The starting design was a 125-residue nanobody, modelled with all three CDRs against a DUF370 domain-containing protein from a Clostridiaceae bacterium.

Target: MAMYVNIGADIVMSAKNIIGVFDLDLLSAESVQPTNLKLLKMYEDSGFLHIIGDKIPRMAVLTLTGVWLSPLSPETLRQRLEKS

Starting nanobody: QVQLQESGGGTVQPGGSLKLSCSAAPELFSSSYIMGWFRQAPGQEREFVAGILMVGGRTYYADSVKGRFTISRDNAMNAVYLQMNSVKAEDTAVYYCAAQTRVSTTLGAETFDYWGQGTQVTVSS

Numbering is sequential along each chain, with no antibody scheme applied. CDR2 lay across the target's Leu40, Glu44, Leu49 and Ile51 and the loop from Gly53 to Pro57. CDR1 reached target Lys41 and the same loop, CDR3 touched target Leu24, Asp25 and Ile56, and framework Arg73 formed a salt bridge with target Glu44.

All structures and binding effects here are computed estimates, untested by experiment. Each round was compared with the reference, meaning the best design up to that point.

Once Y60A and L107R were in the sequence in round 1, predicted affinity was far lower. The binder's Tyr60 in CDR2 had rested against target Lys55 and Ile56, and its Leu107 in CDR3 against Ile56. The variant could not be placed reliably. Removing an aromatic ring and putting a charge near that isoleucine may both have hurt.

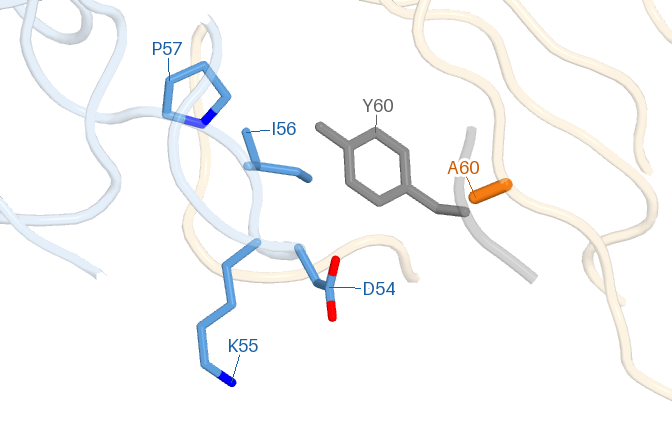
Y60A beside target Lys55, Ile56 and Pro57, with the old side chain gray, the new one orange and target residues blue. These views use one predicted model apiece and draw its polar contacts as dashes; the description keeps to bonds found in a majority of the models.

In round 2's G57P and R58Y variant, the modelled bond with the target was weaker. The binder's Arg58 had lain along target Ile51 and hydrogen-bonded to the backbone of Ile51 and Gly53. Tyrosine kept the Ile51 interactions but missed Gly53, perhaps because one hydroxyl cannot span what a guanidinium group can. Proline made no lasting contact where glycine had grazed target Glu44.

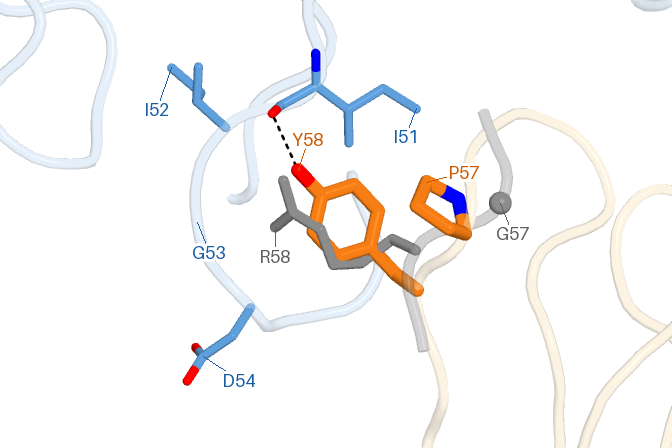
R58Y and G57P with target Ile51, Ile52, Gly53 and Asp54.

With V103H and S104G in round 3, the binder was predicted to hold the target more tightly. Val103 in CDR3 had simply leaned on target Leu24 and Asp25. Histidine kept Leu24, hydrogen-bonded to Asp25 and the backbone of Pro57, and bonded to Ser28 through its own backbone. A ring that both packs and hydrogen-bonds seemed to suit this partly polar site, though Gly104, itself hardly in contact, may have helped the loop settle. The binder's Tyr33 gained target Ser28, while its Ile34 lost Ile56. This became the reference.

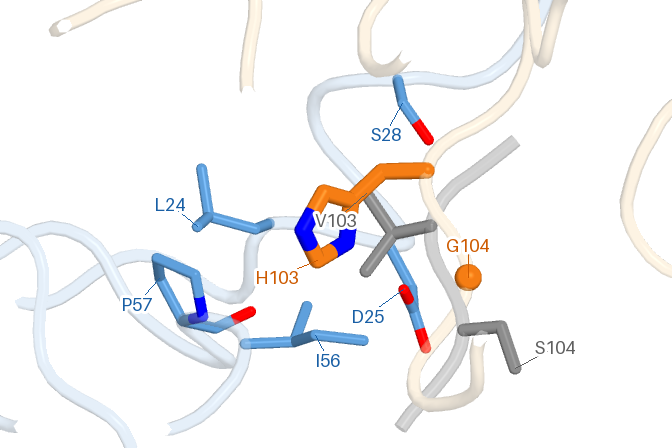
V103H and S104G with target Leu24, Asp25, Ser28 and Pro57.

Swapping in M54L and R102Q in round 4 left predicted binding about the same. Leucine, like the binder's Met54, only brushed target Lys41 and Glu44, and glutamine loosened the contact Arg102 had made with target Ser28. Neither side chain appeared to matter much in this pose, and the reference stayed.

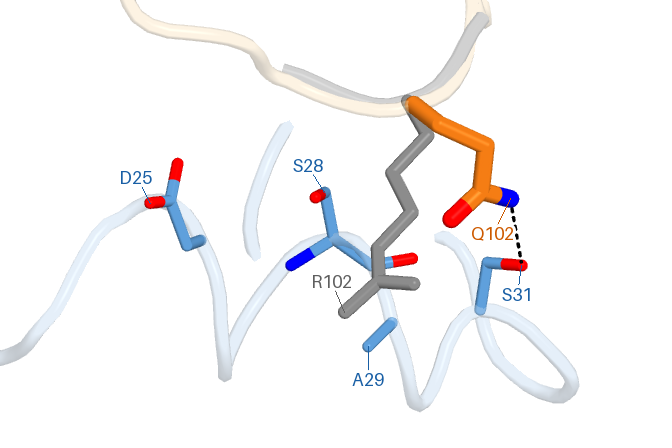
R102Q near target Asp25, Ser28 and Ala29.

Once G56R and Y60N went in for round 5, computed affinity fell sharply, and no dependable pose emerged. The binder's Gly56 had approached closely enough to hydrogen-bond to target Glu44 through its backbone. Arginine might have crowded that approach, while asparagine could hardly replace Tyr60's broad ring against the target loop.

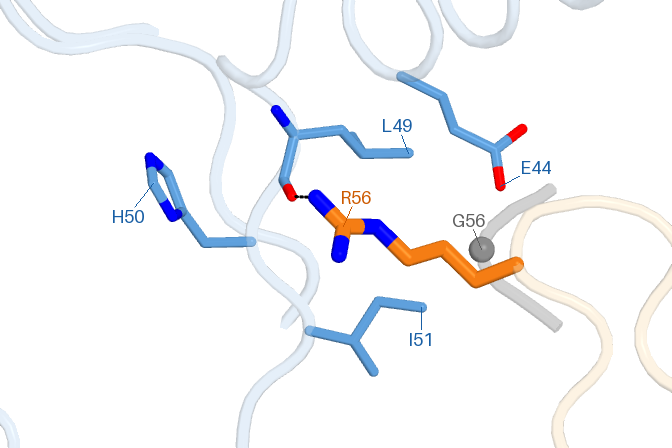
G56R near target Glu44, Leu49 and Ile51.

In round 6's Y33M and T105S variant, the predicted bond was stronger. At CDR1 position 33, methionine kept tyrosine's contacts with target Ser28 and Leu37 but gave up Gln33. Ser105, like threonine, stayed at the fringe. The larger shift came elsewhere: the binder's Arg102 settled against target Asp25, with a salt bridge and a hydrogen bond to its backbone, while His103 let go of that residue. The slimmer side chains may have allowed this rearrangement, and both were carried forward.

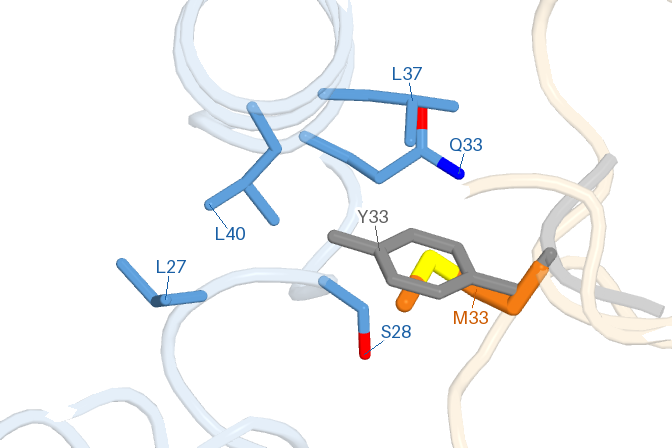
Y33M with target Ser28, Gln33 and Leu37.

With S31E and G56Q in round 7, the binder was expected to bind far more loosely. Glu31 kept serine's backbone hydrogen bond to target Gln33. Gln56 touched target Glu44, Leu49 and Ile51 but lost glycine's backbone bond. The binder also lost the links from Ser30 to target Lys41, Arg58 to the Ile51 backbone and Arg73 to Glu44, suggesting that the added side chain displaced its neighbours.

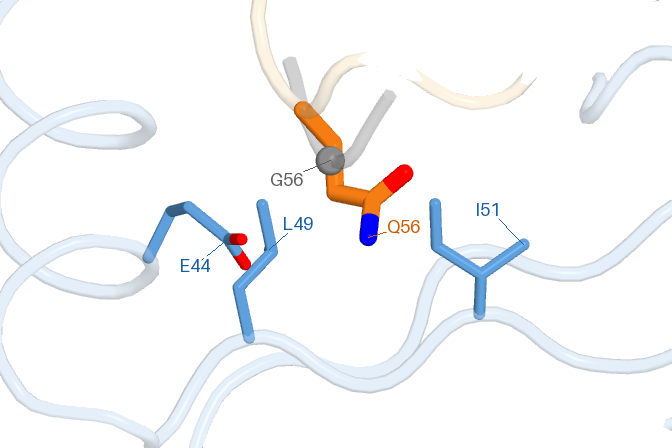
G56Q against target Glu44, Leu49 and Ile51.

Swapping in F29A and R58I in round 8 gave a weaker predicted binder. Isoleucine sat against target Ile51 and Asp54 but could not make Arg58's hydrogen bonds to the target backbone, a likely cost. Ala29, replacing a phenylalanine with no stable contact, took over the backbone bond to target Lys41 from the binder's Ser30. Arg102's hold on target Asp25 also loosened.

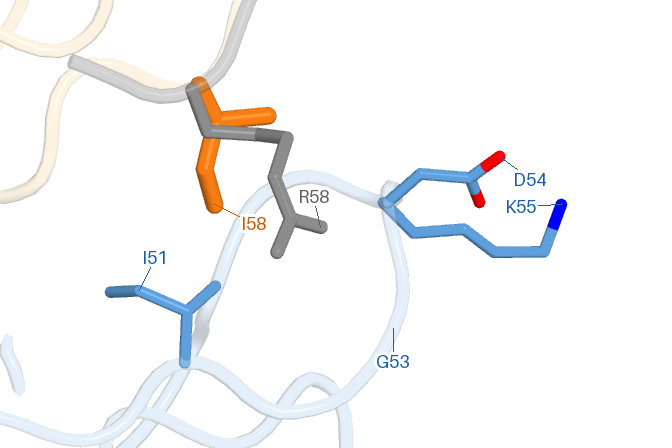
R58I with target Ile51, Gly53 and Asp54.

Once L53E and Y60P were introduced in round 9, predicted affinity was much lower, with no trustworthy placement. The binder's Leu53 had covered target Pro57, and Tyr60 had covered Ile56. A carboxylate is a poor partner for such nonpolar surface, and proline both removes the aromatic ring and constrains the backbone, so either could have been responsible.

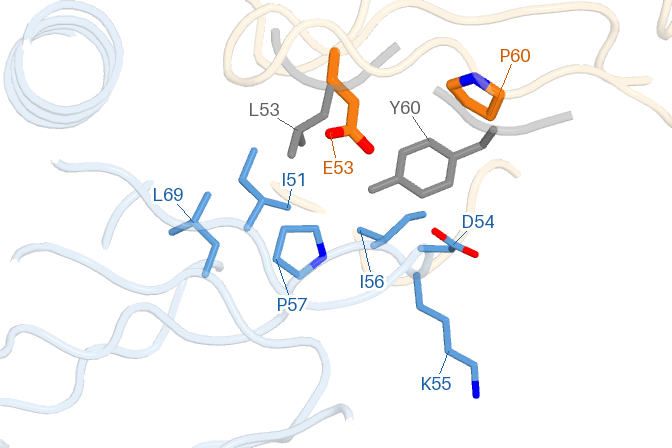
L53E and Y60P near target Ile56, Pro57 and Leu69.

In round 10's R102L and S105I variant, the computed bond was weaker. Leu102 touched only target Ala29, giving up arginine's contact with Ser28 and its salt bridge and hydrogen bond with Asp25. Ile105 gained contact with the target's Arg58, but this apparently did not make up for the lost charge pairing.

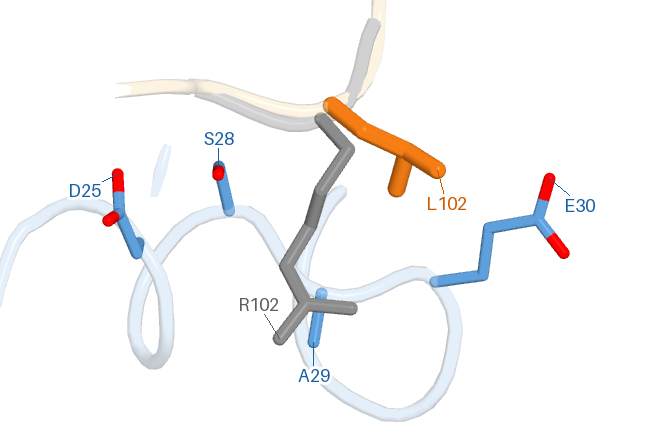
R102L with target Asp25, Ser28 and Ala29.

With S30L and L53F in round 11, the binder was modelled as binding more loosely. Phe53 kept leucine's contact with target Pro57 and added Leu69. However, Leu30 lost serine's backbone bond to target Lys41, and the binder's Arg102 came off Asp25. Those polar losses probably outweighed the extra nonpolar contact.

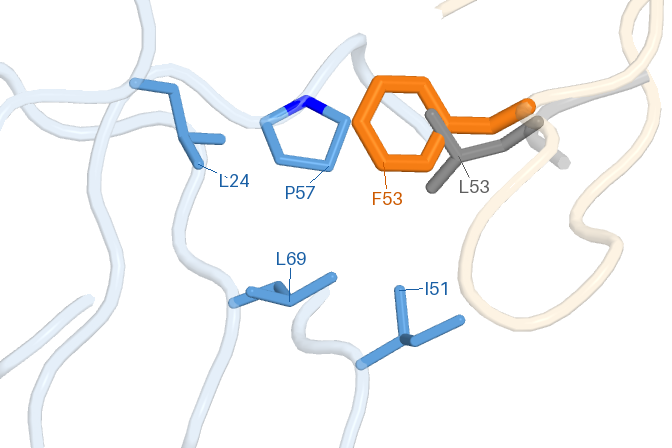
L53F with target Pro57 and Leu69.

Swapping in S30V and G56S in round 12 produced a much weaker predicted binder. The backbone bonds from these positions to target Lys41 and Glu44 both disappeared, leaving only glancing contacts. The binder's Val55 also left Lys41, its Arg73 lost the salt bridge to Glu44, and its Arg102 lost the hydrogen bond to Asp25. Even small additions seemed to disturb the seating against this helix.

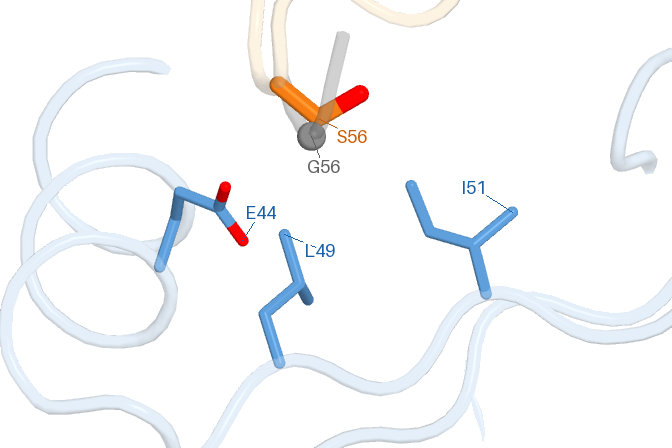
G56S near target Glu44, Leu49 and Ile51.

Once I34D and H103Y were present in round 13, expected affinity dropped steeply. Tyr103 kept histidine's interactions and added contact with target Ile56 and Pro57. Asp34 made no lasting contact where isoleucine had skimmed Ile56, and the binder's Val55 slipped from target Lys41 and Leu49. A charge near a hydrophobic residue or the bulkier ring could have been at fault, but the contacts did not settle it.

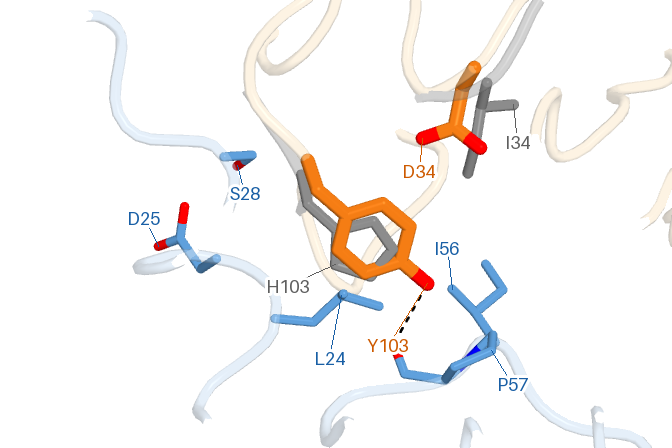
H103Y and I34D with target Leu24, Ser28, Ile56 and Pro57.

In round 14's M33Y and H103T variant, the predicted bond was weaker. Thr103 still touched target Leu24 but lost the hydrogen bonds to Ser28 and Pro57, probably being too short to bridge the site. The restored Tyr33 kept target Leu37 without Ser28. New contacts from the binder's Ile34 and Ser105 came alongside losses at Val55 and Arg102.

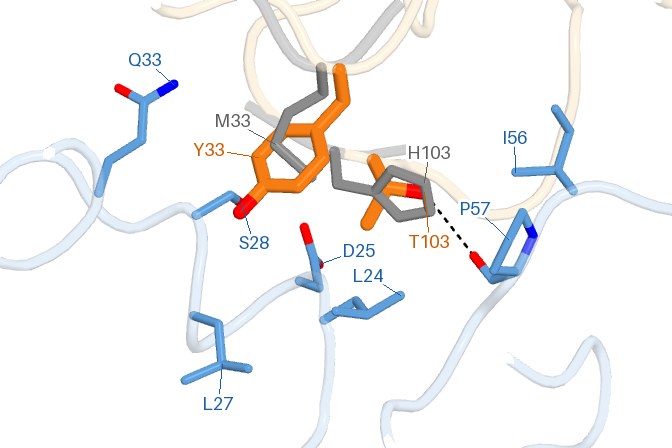
H103T and M33Y with target Leu24, Ser28 and Pro57.

With R102H and S105I in round 15, the binder was again predicted to bind more loosely. His102, shorter than arginine and mostly uncharged, lost target Asp25 and only grazed Ser28 and Ala29, while Ile105 made little contact. This fitted a role for the salt bridge, which had not yet formed when glutamine was tolerated in round 4. However, S105I accompanied both later replacements and may share the blame.

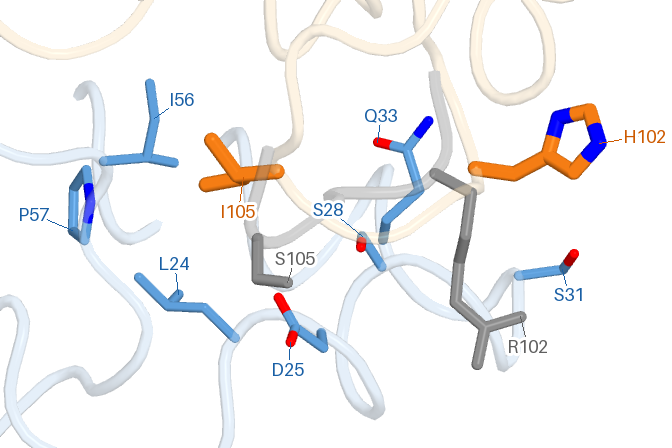
R102H and S105I near target Asp25, Ser28 and Ile56.

Swapping in T101S and L107I in round 16 made a far weaker predicted binder. Ser101 kept the backbone bond to target Gln33, and Ile107 still met target Ile56. Elsewhere, the binder's Met33 left Ser28 and its Arg102 partly released Asp25. CDR3 may have shifted, but the contacts did not explain so large a drop.

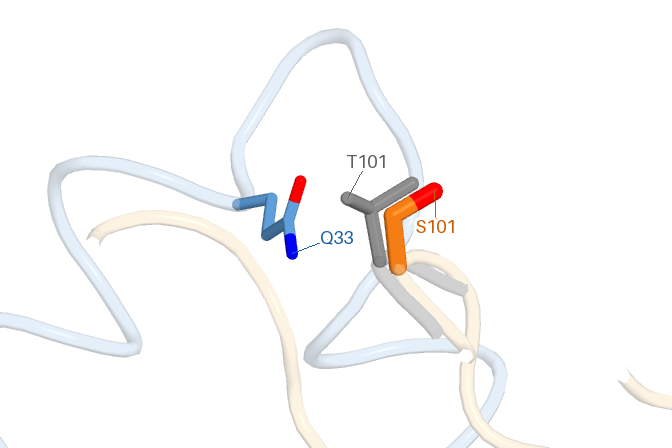
T101S beside target Gln33.

Once S30Y and G56K were in place in round 17, modelled affinity was lower. Both positions kept their backbone hydrogen bonds, and Lys56 also lay against target Glu44, Leu49 and Ile51 and bonded to Leu49's backbone. Yet the binder lost the hydrogen bonds from Ser31 to target Gln33 and Arg58 to Ile51, and its Met33 moved from Ser28 to Leu40. Accommodating larger side chains apparently cost more than it returned.

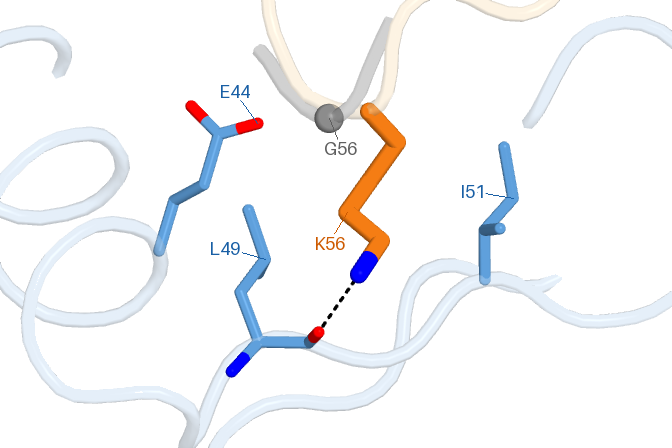
G56K with target Glu44, Leu49 and Ile51.

In round 18's L107N and G108S variant, the predicted bond was stronger. Asn107 gave up leucine's contact with target Ile56, and position 108 stayed off the target. The binder's Ile34 moved onto Ile56, while Val55 and Arg102 shed some packing. The contacts offered no clear explanation, though an altered CDR3 shape is plausible. Both changes were kept.

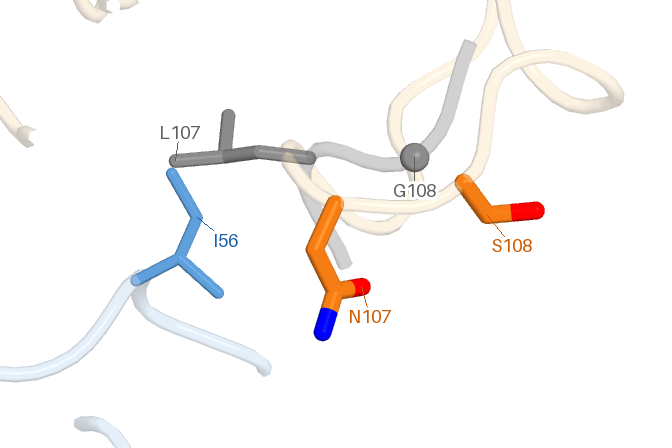
L107N and G108S near target Ile56.

That variant was the best overall, carrying Y33M, V103H, S104G, T105S, L107N and G108S. It had a confidently modelled interface and was predicted to bind far better than the start.

Final nanobody: QVQLQESGGGTVQPGGSLKLSCSAAPELFSSSMIMGWFRQAPGQEREFVAGILMVGGRTYYADSVKGRFTISRDNAMNAVYLQMNSVKAEDTAVYYCAAQTRHGSTNSAETFDYWGQGTQVTVSS

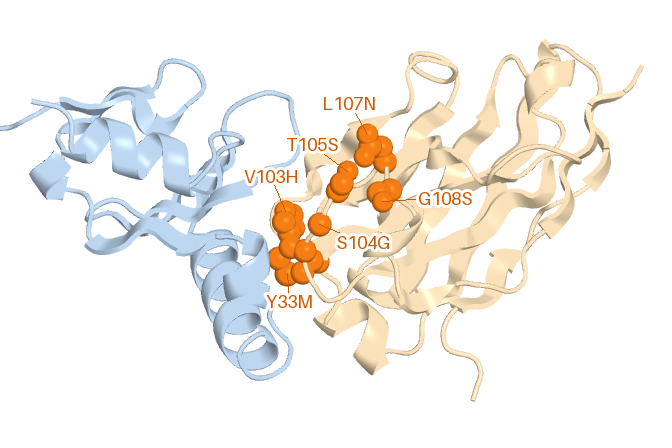
The final complex, with the target pale blue, the binder pale orange and side chains differing from the start as orange spheres.

Since changes always came in pairs, any single-position lesson is an inference. In CDR3, the predictions favor histidine at 103 to bridge target Leu24, Ser28 and Pro57, a long, positive arginine at 102 for target Asp25, and small residues at 104 and 105. In CDR2, they favor glycine at 56 beside target Glu44, and arginine at 58 to hydrogen-bond to the backbone of target Ile51 and Gly53.

The target's nonpolar patches were best matched by the binder's Leu53 on Pro57, Val55 on Leu40, and Tyr60 and Ile34 on Ile56. The favored CDR1 also had flexible Met33 against target Ser28, and serines at 30 and 31 bonding through their backbones to target Lys41 and Gln33. The predictions argue against any side chain at 56, losing the ring at 60, placing charges against target Ile56 or Pro57, and trading established hydrogen bonds for extra bulk.